Biochemist: The target is the archaeal UPF0235 protein GX369_00725: MALSTVLRTVQGGTEIDIMVTPNAKEPSIGEVDEWRHRLAIKVRAVPSEGRANREVCKLLQDILGQKVEILRGALDRHKTIMVPLEEDEVREKLEEALAQRR

The starting binder is a nanobody, numbered sequentially along its chain: EVQLVESGGGVVQPGGSLRLSCAASGSSISDFLMYWYRQAAGIERELIATITVSGFTYYVDSVKGRFTISRDNSENTMYLQMNSLRAEDTGLYYCAAVDLFSDDSYEYWGQGTLVTVSS

In silico complex, binder last:
């Protein structure tokens, strides 16, 4: 998986570039969009950005075992997420989640 | 409702410093994502800094190392410390706030404070 293109080490943790797609049956992690260099995150919510933000943060917290926060793109499908974990740990947990989907 | 009022803008020489304030009223900002934008004449508004509820920050590359965003929840105020100012920093500076998790996600904006950097 090309997760290295969506993760970025910063002071204090790792940034994750995501793309949110609505209208899913259940919140779930999708694949890396190679064209946009974003990790797809599917959510149920339609047009309420607050509910979509809650679903994104809950899903990523469940996968990563750590609270996450939105740094950029609060009202946009293209968001950047901050988590206070090292990039290698973030990559491993995301890879594990991607292997288990379906 | 949240109202945001910026202050601290003015005229300063290159290399100088200014501190902008964004005073909030109507609601506590302690649960809000907050950010600064700037707009130069004839250019689209640019996000320049963000601060999260937990205190994580983001800066656009052009201001990184020179600007510092901070918040004081007890005074319901956000700040932007601007050092080593350049002519390119001239513009109208806006603060903004969003409650990330409201079902009616809404972005609150101030009216802006003007910063002019000229020799």
């Amino acid at each position: 998986m090309a997760l290295s293109t969506v993760l970025r080490t910063v002071q204090g943790g790792t940034e994750i570039d995501i793309m949110v797609t609505p209208n899913a049956k259940e919140p779930s992690i999708g694949e890396v969009d190679e064209w946009r260099h974003r990790l797809a995150i599917k959510v149920r919510a339609v047009p309420s950005e607050g509910r979509a933000n809650r679903e994104v943060c809950k899903l990523l917290q469940d996968i990563l075992g750590q609270k996450v926060e939105i740094l950029r793109g609060a009202l946009d499908r293209h968001k950047t997420i901050m988590v206070p974990l090292e990039e290698d740990e973030v990559r491993e947990k995301l890879e594990e989640a991607l292997a288990q989907r379906r | 409702e949240v109202q945001l009022v910026e202050s601290g803008g003015g005229v300063v020489q290159p290399g100088g410093s200014l501190r902008l304030s964004c005073a909030a009223s109507g609601s506590s900002i302690s649960d809000f994502l907050m950010y600064w934008y700037r707009q130069a004449a004839g250019i689209e508004r640019e996000l320049i800094a963000t601060i999260t509820v937990s205190g994580f920050t983001y800066y656009v590359d052009s201001v990184k190392g020179r600007f510092t965003i901070s918040r004081d929840n007890s005074e319901n105020t956000m700040y932007l410390q601007m050092n080593s100012l350049r002519a390119e920093d001239t513009g109208l500076y806006y603060c903004a706030a969003v409650d990330l998790f409201s079902d009616d996600s809404y972005e609150y904006w101030g009216q802006g404070t003007l910063v002019t950097v000229s020799s």

Where does it sit?

Structural biologist: CDR2 lies against the target strand from E69 to R72. CDR3 meets the target's helix at G50, N53, R54 and C57, and its loops at E49 and L75. All structures and binding effects here are predicted by computation, not measured.

Biochemist: Each variant builds on the best design so far, the parent. What about F56Y with Y106H? F56 rests on target E69, M82 and P84; Y106 has no lasting contact.

Structural biologist: A predicted gain, and both mutations stay. Y56 keeps the same partners and H106 only grazes target L75, so the contacts don't explain it.

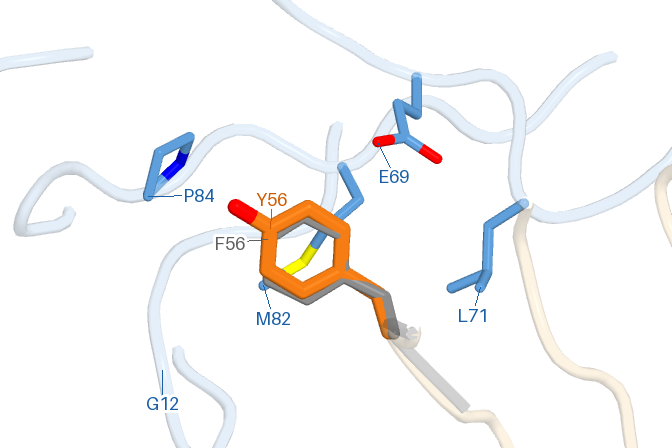
F56Y, with the old side chain gray, the new one orange, and target residues including E69, M82 and P84 blue. The close-ups each come from a single predicted structure, whose polar contacts are dashed; only those that persist from model to model count as bonds in the text.

Biochemist: And V53P? The valine just brushes target E69.

Structural biologist: It outperforms in silico and becomes the parent. Proline also brushes E69, while binder L47 and L100 lose target R72 and A74, respectively. Proline's restricted backbone may steady CDR2.

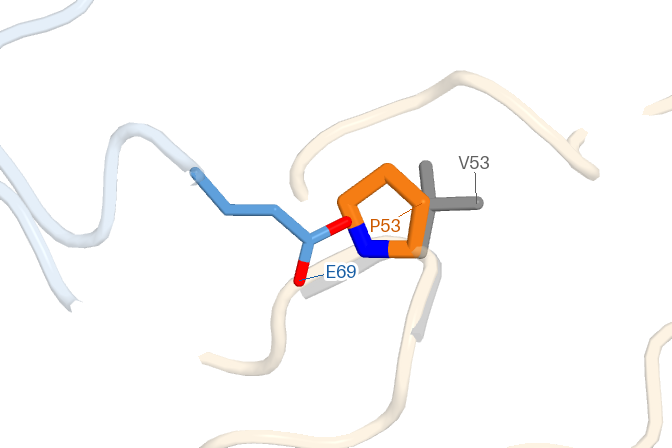
V53P beside target E69.

Biochemist: T50E with Y56P? T50 hydrogen-bonds to the backbone of target L71, and Y56 lies against target E69 and M82.

Structural biologist: A large predicted loss, and the binder can no longer be placed reliably. Burying a charge or distorting the backbone with proline could be responsible.

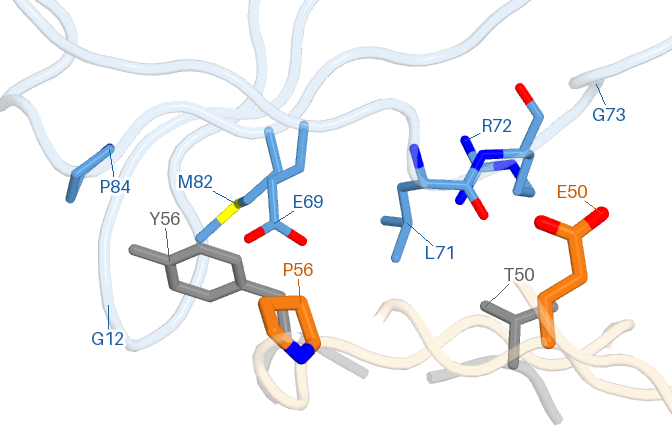
Y56P and T50E with target E69, L71, R72 and M82.

Biochemist: L33I with L100D? L33, in CDR1, touches target L71. L100 touches target I70 and makes a backbone hydrogen bond to target N53.

Structural biologist: This underperforms badly in silico. I33 shifts to I70, and binder Y58 loses L71. D100 keeps the hydrogen bond but leaves I70. Aspartate probably suits this nonpolar spot poorly, though either mutation could contribute.

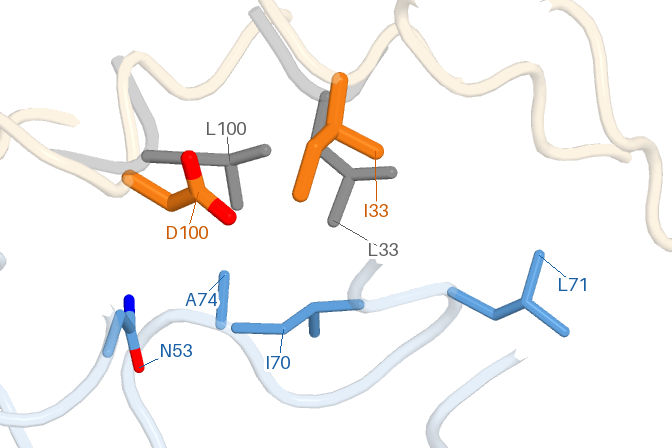
L100D and L33I with target N53, I70 and L71.

Biochemist: What if Y56F accompanies S102A? Y56 contacts target E69 and M82; S102 pairs backbone to backbone with target G50.

Structural biologist: The prediction is about level, so the parent stays. F56 contacts target M82 and P84, and A102 retains the hydrogen bond, which needs no serine hydroxyl.

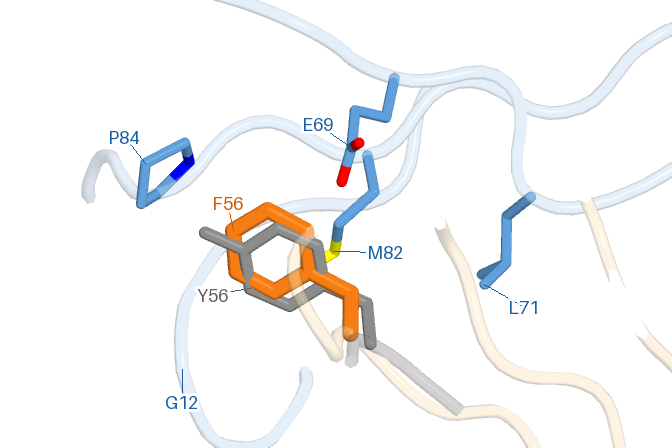
Y56F near target E69, M82 and P84.

Biochemist: And that same Y56F with H106E, where histidine has no stable partner?

Structural biologist: Again, essentially no predicted change. F56 sits as before, E106 finds no partner either, and binder S102 loses its bond to target G50. The hydroxyl at 56 seems dispensable.

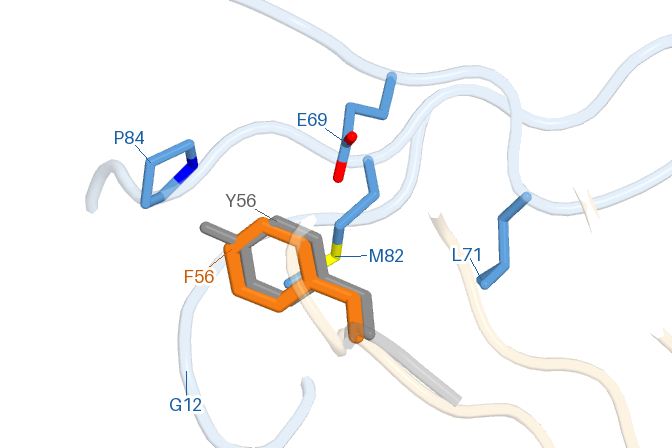
Y56F among target G12, E69, L71, M82 and P84.

Biochemist: L100P with S105L? L100 contacts target N53 and I70, while S105 skims target S48, E49 and L75.

Structural biologist: The pair brings a predicted gain and is carried forward. L105 settles against target S48, E49, G50 and L75. P100 keeps the N53 bond but leaves I70, while binder L33, L47 and T50 pick up packing on target I70, R72 and L71, respectively. Leucine may fill space that serine leaves open, and proline may stiffen CDR3, but their shares are unresolved.

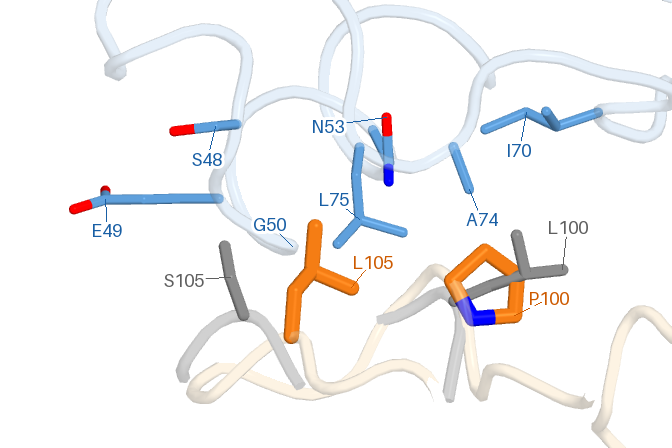
S105L and L100P with target S48, E49, G50, N53, I70 and L75.

Biochemist: From those contacts, what do P100L and L105P do?

Structural biologist: They underperform in silico. L100 keeps its hydrogen bond and reaches target I70 and A74, but binder L33 loses I70, and P105 holds only target E49 and L75. The shorter reach at 105 is a plausible cost.

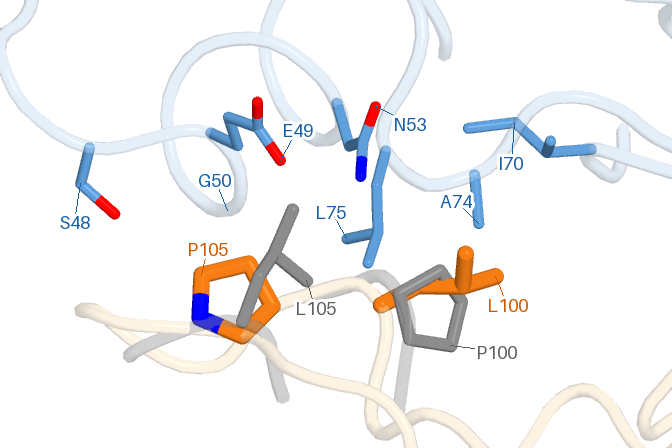
L105P and P100L with target E49, I70, A74 and L75.

Biochemist: Y58R with F101L? Y58 lies on target L71 and R72, and F101 on target N53, R54 and C57.

Structural biologist: A computed tie, so neither is kept. R58 retains L71 and forms a salt bridge with target E15, but approaches the target's positive R8. Binder Y56 adds target V10, E15 and L71. L101 loses only C57. Gains and costs may cancel.

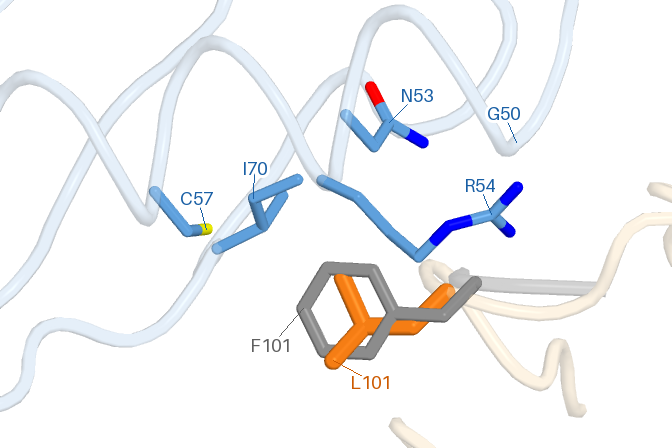
F101L against target N53, R54 and C57.

Biochemist: L33G removes a side chain that touches target I70 and L71. What follows?

Structural biologist: Little changes in silico, and the parent stands. Glycine makes no lasting contact, suggesting that this leucine's packing is expendable.

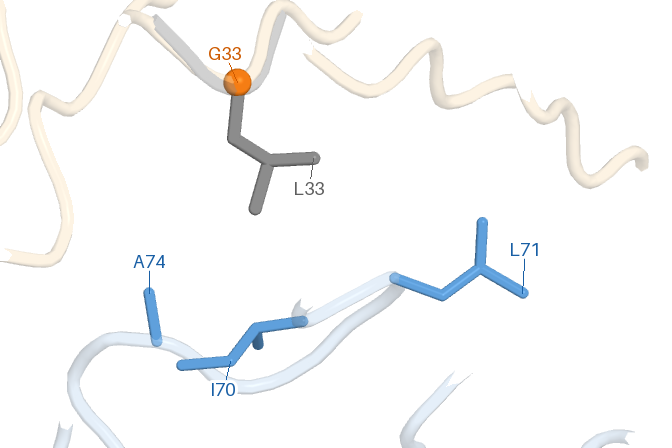
L33G near target I70, L71 and A74.

Biochemist: Y58F, at the ring lying on target L71 and R72?

Structural biologist: It roughly matches the parent in silico and isn't adopted. Both contacts persist, so they probably depend on the ring rather than its hydroxyl.

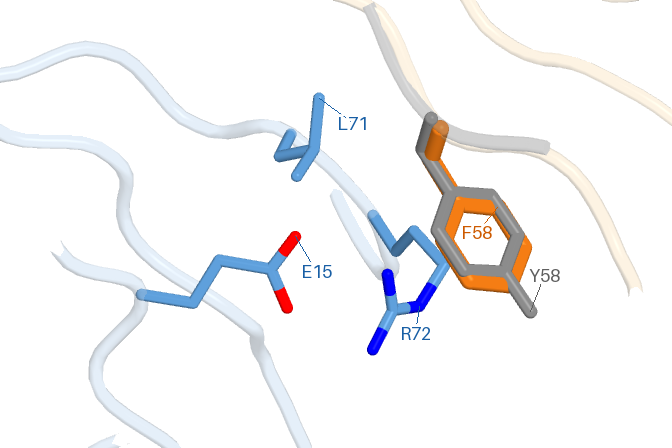
Y58F with target E15, L71 and R72.

Biochemist: P100E with L105P? P100 bonds to target N53; L105 covers target S48 through G50, plus L75.

Structural biologist: The predicted loss is large. E100 keeps the bond, but P105 loses S48, binder E107 loses L75, and binder L33 leaves target I70 and L71. L105P fares less badly with leucine at 100, which suggests that an acid there is costly, perhaps because it must shed water.

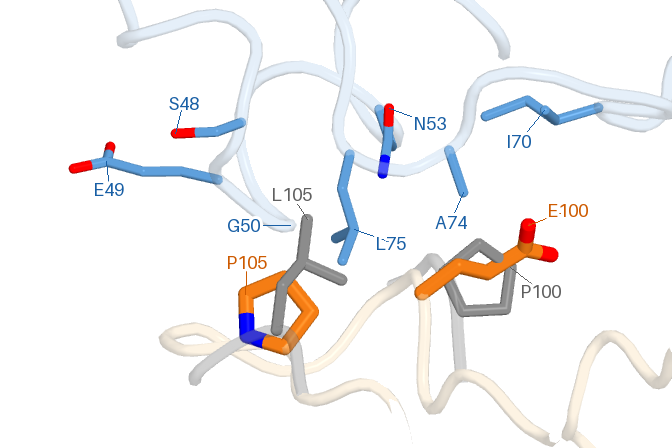
L105P and P100E with target S48, E49, N53 and L75.

Biochemist: T50Y with V98M? These residues touch target L71 and L75, respectively.

Structural biologist: That variant underperforms heavily in silico. Y50 hydrogen-bonds to the L71 backbone and adds target R72; M98 adds target A74. However, binder L33 and L47 lose their packing on the target strand. The extra bulk may push neighbors away.

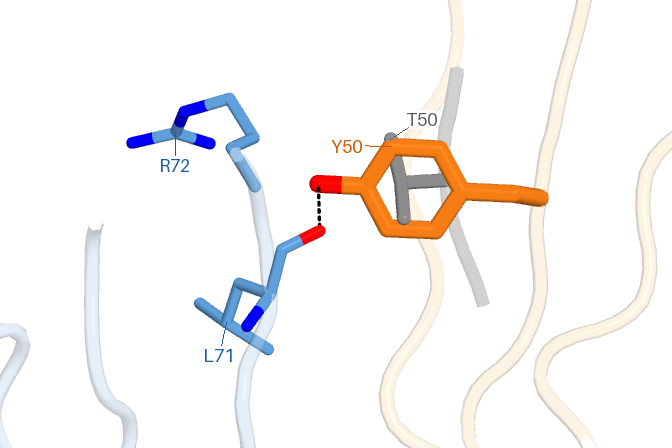
T50Y beside target L71 and R72.

Biochemist: L33F with P53T? L33 rests on target I70 and L71, and P53 grazes target E69.

Structural biologist: A large predicted loss, with no dependable arrangement of the complex. Crowding at 33 or a looser CDR2 could explain it, but there are no contacts to judge by.

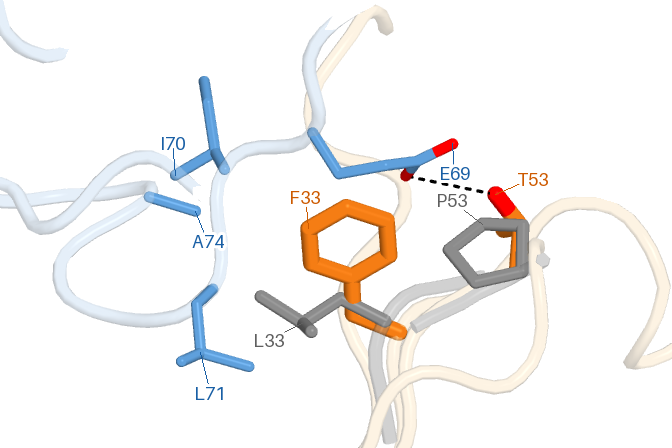
L33F and P53T with target E69, I70 and L71.

Biochemist: T57Y with D103Y? T57 lightly touches target L71; D103 forms a salt bridge with target R54.

Structural biologist: No appreciable predicted difference, so the parent remains. Y57 hydrogen-bonds to target Q11, Y103 merely skims target E49 and G50, and binder T50 trades packing on L71 for a bond to its backbone. Either the salt bridge matters little or the new bonds compensate.

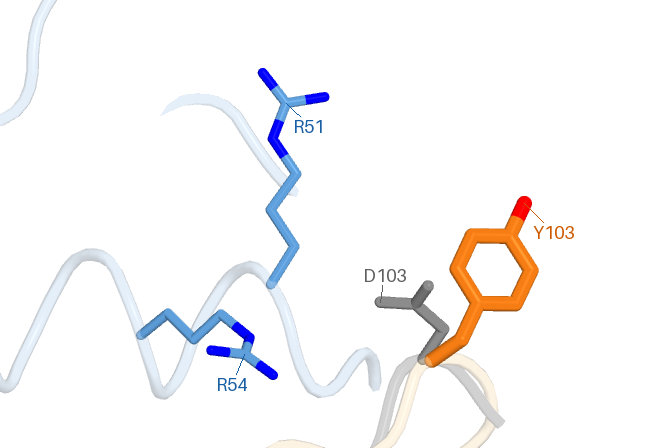
D103Y near target R51 and R54.

Biochemist: Y58D with F101D? Y58 covers target L71 and R72, and F101 target N53, R54 and C57.

Structural biologist: Together they give a predicted loss. D58 keeps L71 and forms a salt bridge with R72, but sits near the target's negative E15. D101 retains only R54, while binder V98 adds target A74. Repulsion and reduced nonpolar coverage probably outweigh the new ion pair.

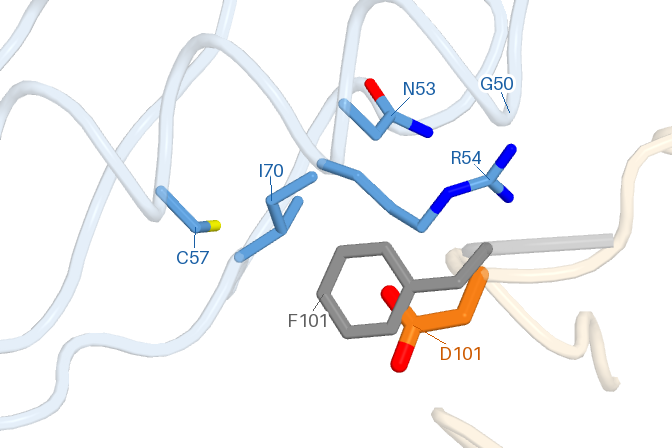
F101D against target N53, R54 and C57.

Biochemist: S54Y with L105V? S54 hydrogen-bonds to target E69 through both side chain and backbone; L105 spans target S48, E49, G50 and L75.

Structural biologist: In silico, this underperforms by a wide margin. Y54 gains target K67 but loses the side-chain bond to E69. V105 reaches only E49 and L75, although binder V98 adds target A74. Either the missing bond or the shorter side chain could be responsible.

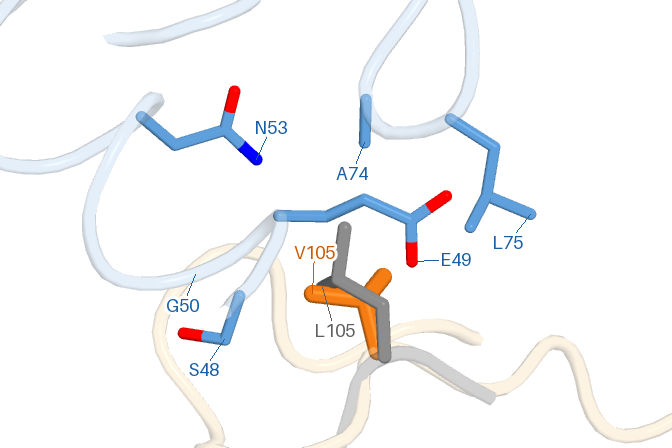
L105V with target S48, E49, G50 and L75.

Biochemist: Which design comes out best overall?

Structural biologist: The one carrying V53P, F56Y, L100P, S105L and Y106H, a large predicted gain over the start with a confidently modelled interface: EVQLVESGGGVVQPGGSLRLSCAASGSSISDFLMYWYRQAAGIERELIATITPSGYTYYVDSVKGRFTISRDNSENTMYLQMNSLRAEDTGLYYCAAVDPFSDDLHEYWGQGTLVTVSS

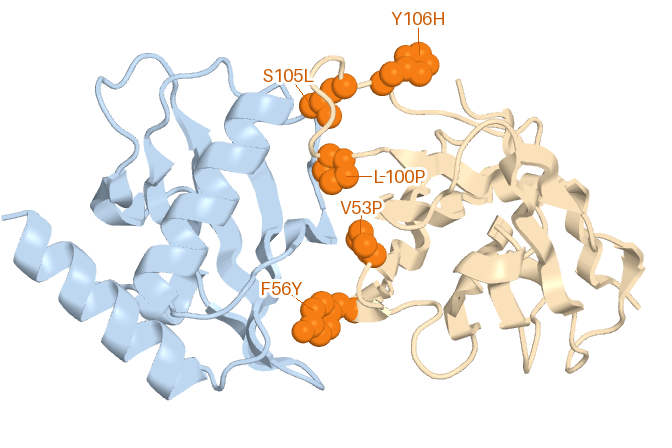
The final complex, with the target pale blue, the binder pale orange, and side chains that differ from the start as orange spheres.

Biochemist: So what does this target want from a binder?

Structural biologist: Along the target strand, the predictions favor a CDR2 with small hydroxyl residues, T52 and S54, bonding to target E69, and proline between them. Rings at binder 56 and 58 cover target M82, P84, L71 and R72, with tyrosine or phenylalanine serving about equally.

In CDR3 they favor proline at 100, a sizeable nonpolar residue at 101 against the target helix, and leucine at 105 spanning the target loops. Backbone hydrogen bonds from binder 100 through 102 reach target N53, R54 and G50. The side chains at binder 102, 103 and 106 look more forgiving, and 33 can shrink.

They disfavor acid at binder 100, paired acids at 58 and 101, extra bulk at 33, 50 or 54, proline at 56, and shorter replacements for L105. Those warnings come from paired mutations, so the blame on any single position remains an inference.